# Reshaping a minibinder's interface with HARBI1

The surface this binder covered on the putative nuclease HARBI1 was mostly helical, with a few strand and loop residues alongside. Aliphatic and aromatic side chains made up much of it, mixed with polar groups and several arginines. The binder was a 63-residue miniprotein with three helices.

Target sequence: MQLCNADDFGISQQTAGRVISQTLDALATPAFLGRYIKFPRIQAEIQEKQADFREIANFPGIVGVIDGTHVRIVAPIEYEAEYVNRKNYHSLNIQVVFDAQYRILDVVARWPGSVHDSRIWNECGLKRKFERGVIPGGCHLLGDSGYPCQPWLLTPYLQPRNVAQEAYNRAHKRTRLVVERGGFMFCMARFE

Starting binder: MSIEKMRKILKKLEKEIGKDTPAVKSLRELLEILENNPKFTKSTPTYKKIEFLFGIIYSLVFD

Modelled complex:
Amino acid sequence: MQLCNADDFGISQQTAGRVISQTLDALATPAFLGRYIKFPRIQAEIQEKQADFREIANFPGIVGVIDGTHVRIVAPIEYEAEYVNRKNYHSLNIQVVFDAQYRILDVVARWPGSVHDSRIWNECGLKRKFERGVIPGGCHLLGDSGYPCQPWLLTPYLQPRNVAQEAYNRAHKRTRLVVERGGFMFCMARFE
Amino acid sequence: MSIEKMRKILKKLEKEIGKDTPAVKSLRELLEILENNPKFTKSTPTYKKIEFLFGIIYSLVFD
Repeated sequence: MQLCNADDFGISQQTAGRVISQTLDALATPAFLGRYIKFPRIQAEIQEKQADFREIANFPGIVGVIDGTHVRIVAPIEYEAEYVNRKNYHSLNIQVVFDAQYRILDVVARWPGSVHDSRIWNECGLKRKFERGVIPGGCHLLGDSGYPCQPWLLTPYLQPRNVAQEAYNRAHKRTRLVVERGGFMFCMARFE
Repeated sequence: MSIEKMRKILKKLEKEIGKDTPAVKSLRELLEILENNPKFTKSTPTYKKIEFLFGIIYSLVFD
């Protein structure tokens, strides 16, 4: 007896996968991103976002949480192996930055699923904006330990050595998990 | 997210950037796929992926 899940959806799933990929490409265009996704540059707006994050776990200076998610795609004709992720399916690795109100501040949606989160960050336009001083000083993103620790991108201590580092890790984790889960679940669950 | 909600989100986006833009055209095609294939239920991976994309758009246009 055959299992029917993927086979029952074969042609329709292939079509849906192709159009999902086309949609991700359309969202990644400069015209779309520039219109809808605006990382804050004005001090008052930044301070408002920092205040929202302080309400979660008293973590100062945070304007956003960065994380990646995998969106399954149909195996591409070219460079197929590059799209196979660690869980052995074809995907795009999508980098998203959320604020504490679950608004999207930045999206990178062009990388194959085999690419690690740190590389996507290192090559993204938002990192360059921080490096060039376009964004006021004193702003930080939170990322998990898969990201490089940088002046504008804070990661947890891998082996906290004292109470202060443990407290930092607790605040970091609480802030990140509330926003990551809230942001992705907000996009999916709120529409019920 | 219901298909009806997805239509409202698409209509809002269409008013803002036009019906012929790549994003509107591809999202309309995804919606039509769900409408024409009732075997894609809310619990299926395909539905969840499309729902995620519409959730992103909602987050952008309904601020």

At the start, the binder's second helix lay along the target from T15 to T23, while its third helix reached target residues including I20, L27, F32 and Y36. Each mutant was built on the best design so far, called the working design, and compared with it. All structures and outcomes here were computed predictions, not laboratory measurements.

## 1. D63->N

With D63->N made, binding to the target was predicted to be comparable. The aspartate at the binder's C-terminus had formed a salt bridge with target R103. Asparagine gave up the charge but still rested against that arginine, and binder L60 gained contact with target I104. The salt bridge therefore looked dispensable. The starting binder remained the working design.

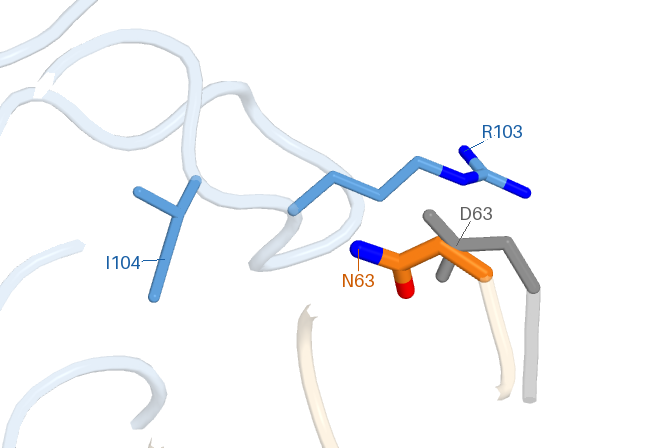
D63->N near target R103 and I104, with the old side chain in gray, the new one in orange and target residues in blue. These views use one predicted model apiece and draw its polar contacts as dashes; the description keeps to bonds found in a majority of the models.

## 2. S26->K and L60->V

Together, S26->K and L60->V seemed to hurt predicted binding badly. In the binder's second helix, S26 had touched target Q22 and hydrogen-bonded to T23; in the third, L60 had leaned on target F32 and Y36. The mutant could not be placed reliably on the target. A long lysine may have crowded the serine's site, or valine may have been too short, but neither change was tested alone. Both were dropped.

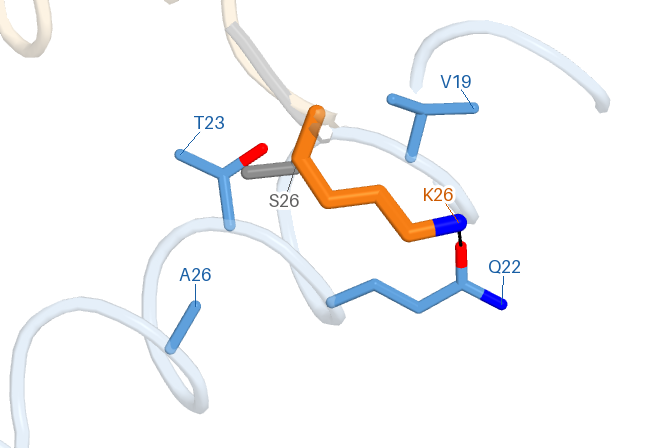
S26->K beside target V19, Q22, T23 and A26.

## 3. E29->K and K49->I

If E29->K and K49->I were made, the prediction suggested, binding would be essentially untouched. Binder position 29, in the second helix, kept its contact with target V19 despite the reversed charge. In the third helix, I49 still met target I20 but lost the lysine's contact with target R72, including a hydrogen bond to its backbone. Binder L30 picked up target T23, perhaps offsetting that loss. Neither change was kept.

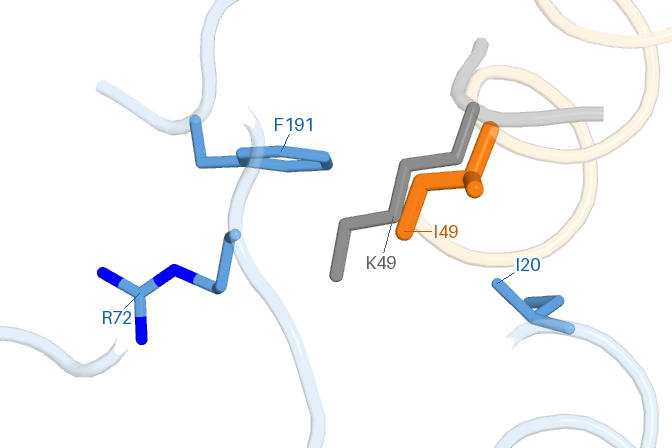
K49->I with target I20, R72 and F191.

## 4. L60->I

Predicted affinity following L60->I was maintained relative to the working design. Isoleucine preserved this third-helix position's contacts with target F32 and Y36 and added I37. In the binder's first helix, however, L13 lost contact with target Y36, and E16 lost its hydrogen bonds to target R35 and Y36. Gains and losses may have cancelled, and the working design kept its leucine.

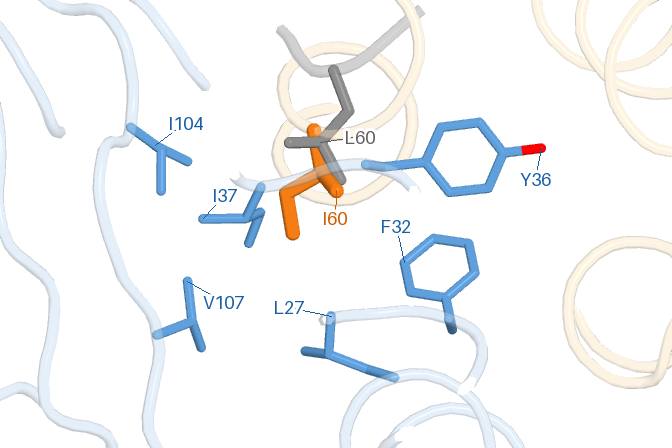
L60->I among target L27, F32, Y36, I37, I104 and V107.

## 5. K39->W

With K39->W in place, modelled binding stayed level. The lysine, in the loop after the binder's second helix, had rested on target F9. Tryptophan covered both D8 and F9 of the target and hydrogen-bonded to S12, while binder N37 lost its own bond to that serine and merely lay against it. In effect, one hydrogen bond replaced another. The change was set aside.

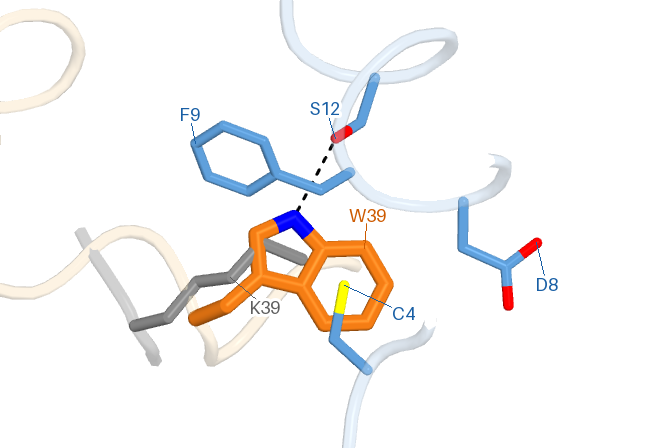
K39->W near target C4, D8, F9 and S12.

## 6. K42->Y and V61->I

When the binder took on K42->Y and V61->I, its engagement with the target was expected to be preserved. Binder loop position 42 made no lasting contact as either lysine or tyrosine. Near the end of the third helix, I61 met target Y36 just as valine had, so the extra carbon found no new partner. Binder L60 gained target I104, but the working design stayed as it was.

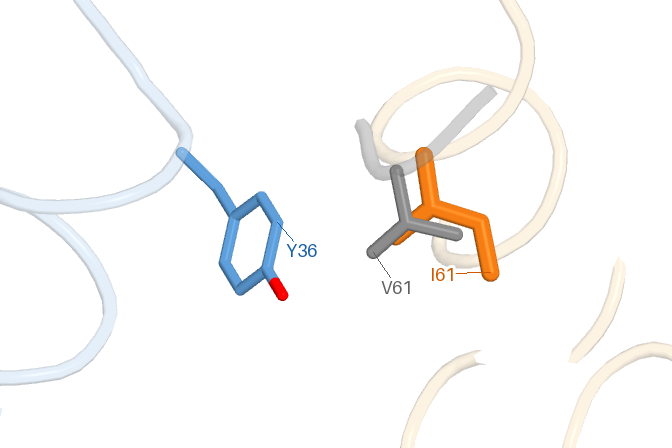
V61->I next to target Y36.

## 7. I57->F

With I57->F made, binding to the target was predicted to be better. Isoleucine at this third-helix position had reached only target L27, whereas the phenylalanine ring spread across T23, A26, L27 and F32. A broad, flat side chain probably filled this mostly nonpolar patch more completely.

Elsewhere, binder I9, L30 and F52 gained contacts with target F191, T23 and T69, respectively. Binder L13 and E16 lost their links to the target's R35 and Y36 region, apparently an affordable cost. This mutant became the working design.

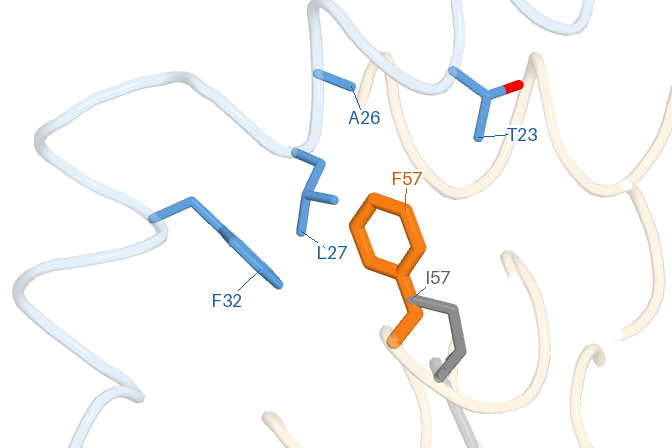
I57->F against target T23, A26, L27 and F32.

## 8. K49->I and D63->N

The pairing of K49->I and D63->N seemed to help predicted binding. Binder I49 touched the same target residues as the lysine it replaced, I20, V71 and R72, but without bringing a positive charge near the arginine. At the binder's tail, N63 stayed against target R103 and traded a salt bridge with target R190 for a hydrogen bond to the backbone of target I104. Binder I56 also gained target V107, and binder L60 gained target I104.

Both changes had appeared in neutral mutants before F57 was present, so the benefit may have depended on that ring or on their combination. Neither could be credited alone, and both were carried forward.

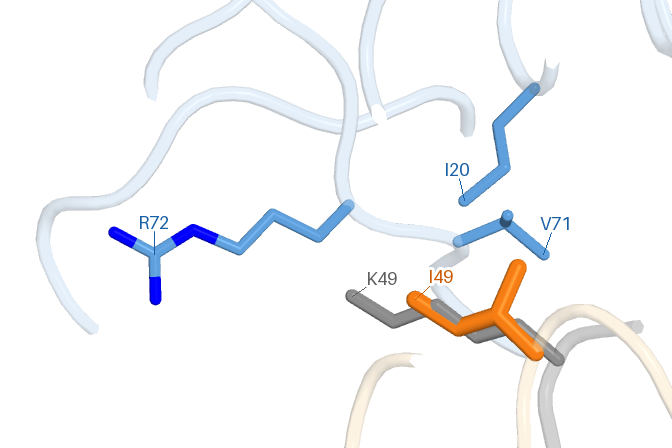
K49->I with target I20, V71 and R72.

## 9. F52->V and L53->D

If F52->V and L53->D were made, predicted binding would be severely compromised. In the binder's third helix, F52 had contacted target T69, V71 and F184, and L53 had nestled against target I20, T23 and L24. No dependable bound arrangement emerged for the mutant. Burying aspartate's charge among nonpolar groups is costly and was a plausible cause, though losing the aromatic ring may also have mattered. The pair was rejected.

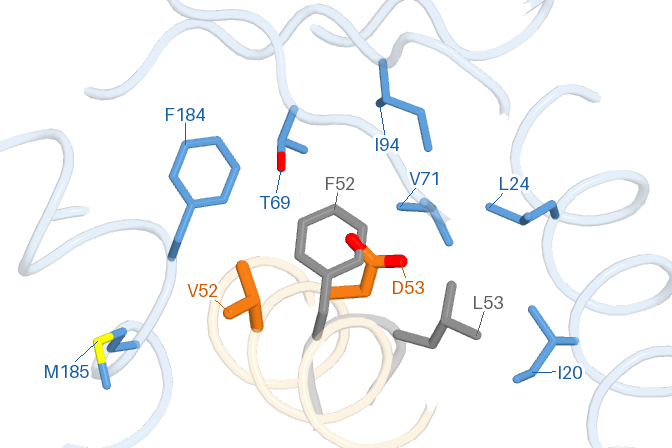
F52->V and L53->D laid onto the earlier design's pose, near target I20, L24, T69, V71 and F184.

## 10. F40->N

Computed affinity after F40->N matched that of the working design. The binder's loop phenylalanine had lain against target S12 and Q13, whereas asparagine only grazed S12. Binder I49 also lost target R72, and binder I50 lost target I20. The ring's partners were polar, which may explain why it was so little missed. The working design retained F40.

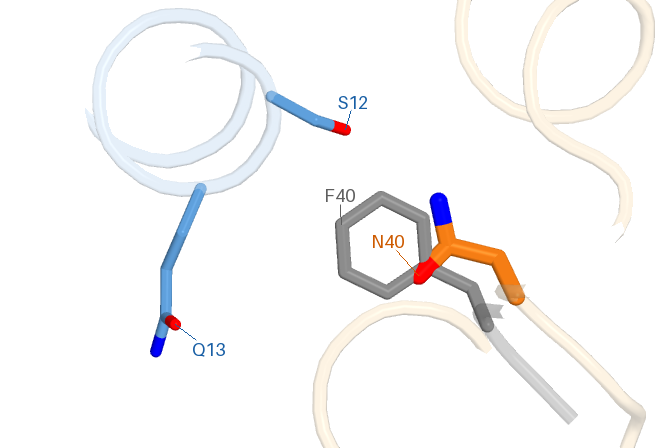
F40->N beside target S12 and Q13.

## 11. A23->V and T46->F

With A23->V and T46->F in place, modelled binding fell. In the binder's second helix, alanine had brushed target A26, and valine only skimmed A26 and F32. In the third helix, F46 exchanged threonine's hydrogen bond to target Q13 for packing against Q13, A16 and I20.

Meanwhile, binder S26 lost its hydrogen bond to target T23, L30 lost contact with that same threonine, and I33 came off target V19. Added bulk at either position may have nudged the second helix away. Neither change was kept.

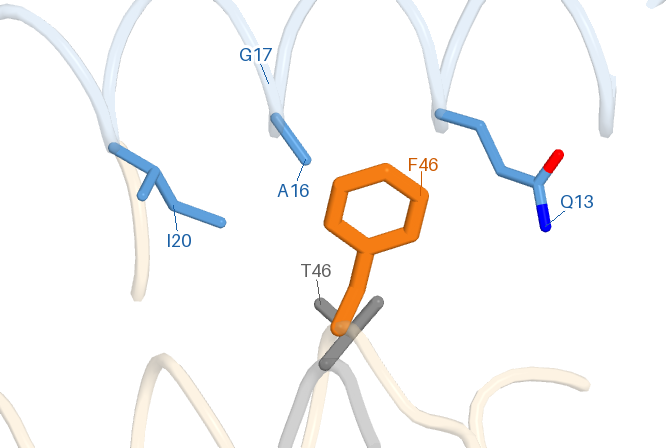
T46->F near target Q13, A16, G17 and I20.

## 12. F40->S

When the binder took on F40->S, its predicted engagement was preserved. Serine gave up the ring's contacts with target S12 and Q13 and made only glancing contact with I11. Binder T46 lost its hydrogen bond to target Q13, and binder I49 parted from target V71 and R72. As with asparagine, the result suggested that this loop position did not need a large side chain. The change was not adopted.

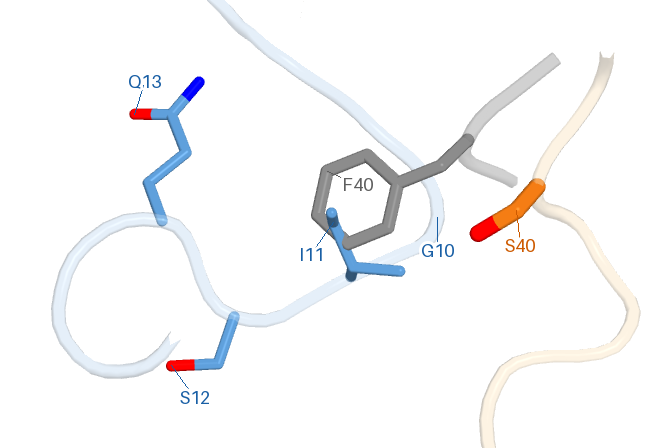
F40->S with target G10, I11, S12 and Q13.

## 13. L30->M and F57->D

With L30->M and F57->D made, binding was predicted to be far poorer. Binder L30 had joined the second helix to target V19, I20 and T23, while binder F57 had covered target T23, A26, L27 and F32. The mutant's placement was too uncertain to assign new contacts. Replacing the ring with a small, charged residue was the likelier cause, since methionine resembles leucine, but the effects were not separated. Both changes were discarded.

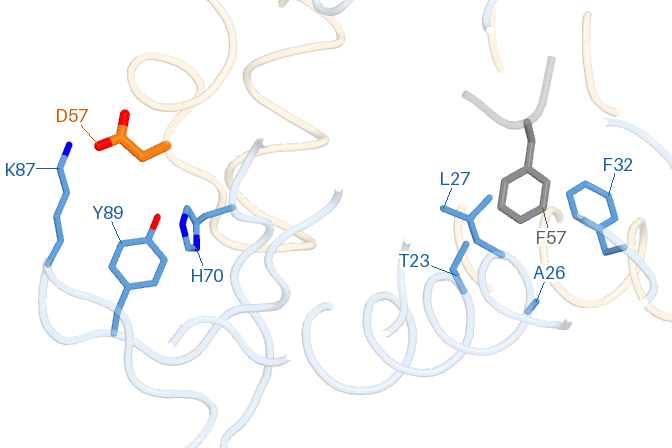
F57->D laid onto the earlier design's pose, with target residues including T23, A26, L27 and F32.

## 14. L60->I

The L60->I change seemed to help predicted binding. In the working design, the leucine had touched target F32, I104 and V107. Isoleucine kept F32 and exchanged the two strand residues for target Y36 and I37, while binder I56 lost target V107.

The same change had been neutral in mutant 4, where it came with the loss of first-helix contacts. Those had since disappeared with I57->F, so the isoleucine may now have offered its packing without that cost. It was carried forward.

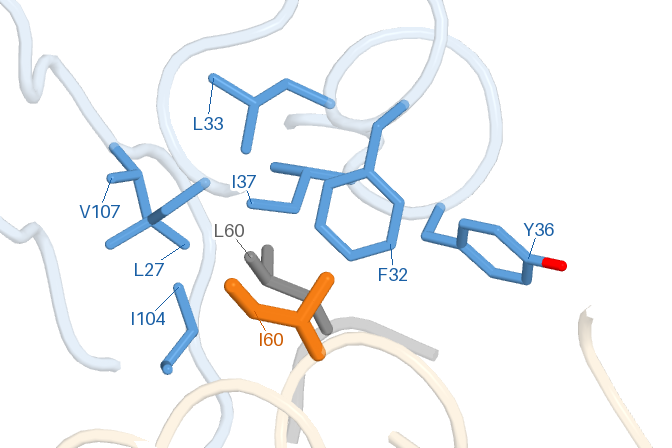
L60->I among target F32, Y36, I37, I104 and V107.

## 15. N63->F

If N63->F were made, computed binding would be about the same. The binder's terminal asparagine had touched target R103 and hydrogen-bonded to the backbone of target I104. Phenylalanine left both and settled against target R190. A chain end can often shift between partners, which may explain the tolerance. The working design kept N63.

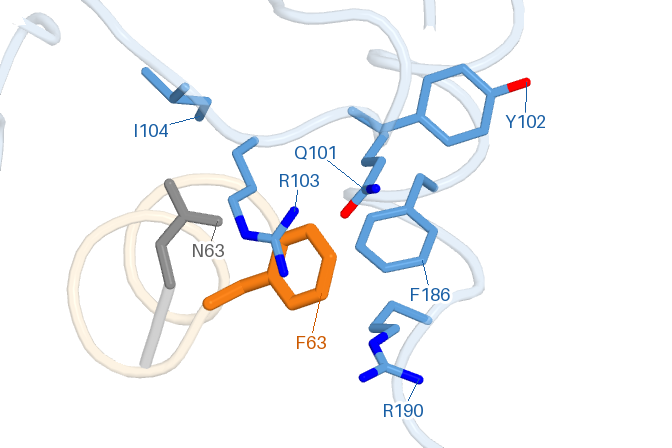
N63->F near target R103, I104, F186 and R190.

## The best design

Mutant 14 was the best of the series, carrying K49->I, I57->F, L60->I and D63->N. Its predicted binding was far better than the starting binder's, and its interface was modelled with confidence.

Final binder: MSIEKMRKILKKLEKEIGKDTPAVKSLRELLEILENNPKFTKSTPTYKIIEFLFGIFYSIVFN

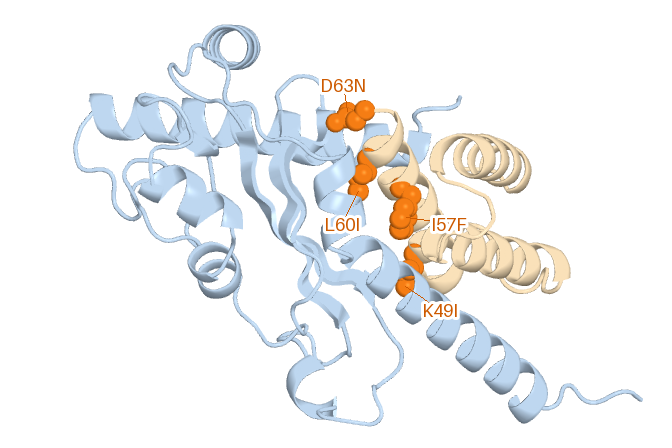
The whole final complex, with the target in pale blue, the binder in pale orange and side chains that differ from the start as orange spheres.

## What this target wants from a binder

The predictions favored a nonpolar face on the binder's third helix: phenylalanine at 57 over target T23, A26, L27 and F32, and, once the other retained changes were present, isoleucine at 60 against target F32, Y36 and I37. Binder F52 and L53 extended that face, and uncharged I49 and N63 were favored as a pair. On the second helix, the best design kept a small hydrogen-bonding serine at 26 and aliphatic L30 and I33 along target V19.

Binder loop positions 39, 40 and 42 and the terminal residue tolerated quite different side chains. The clearest things to avoid, though each was inferred from paired changes, were charge at binder positions 26, 53 or 57 and added bulk at 23 and 46 together.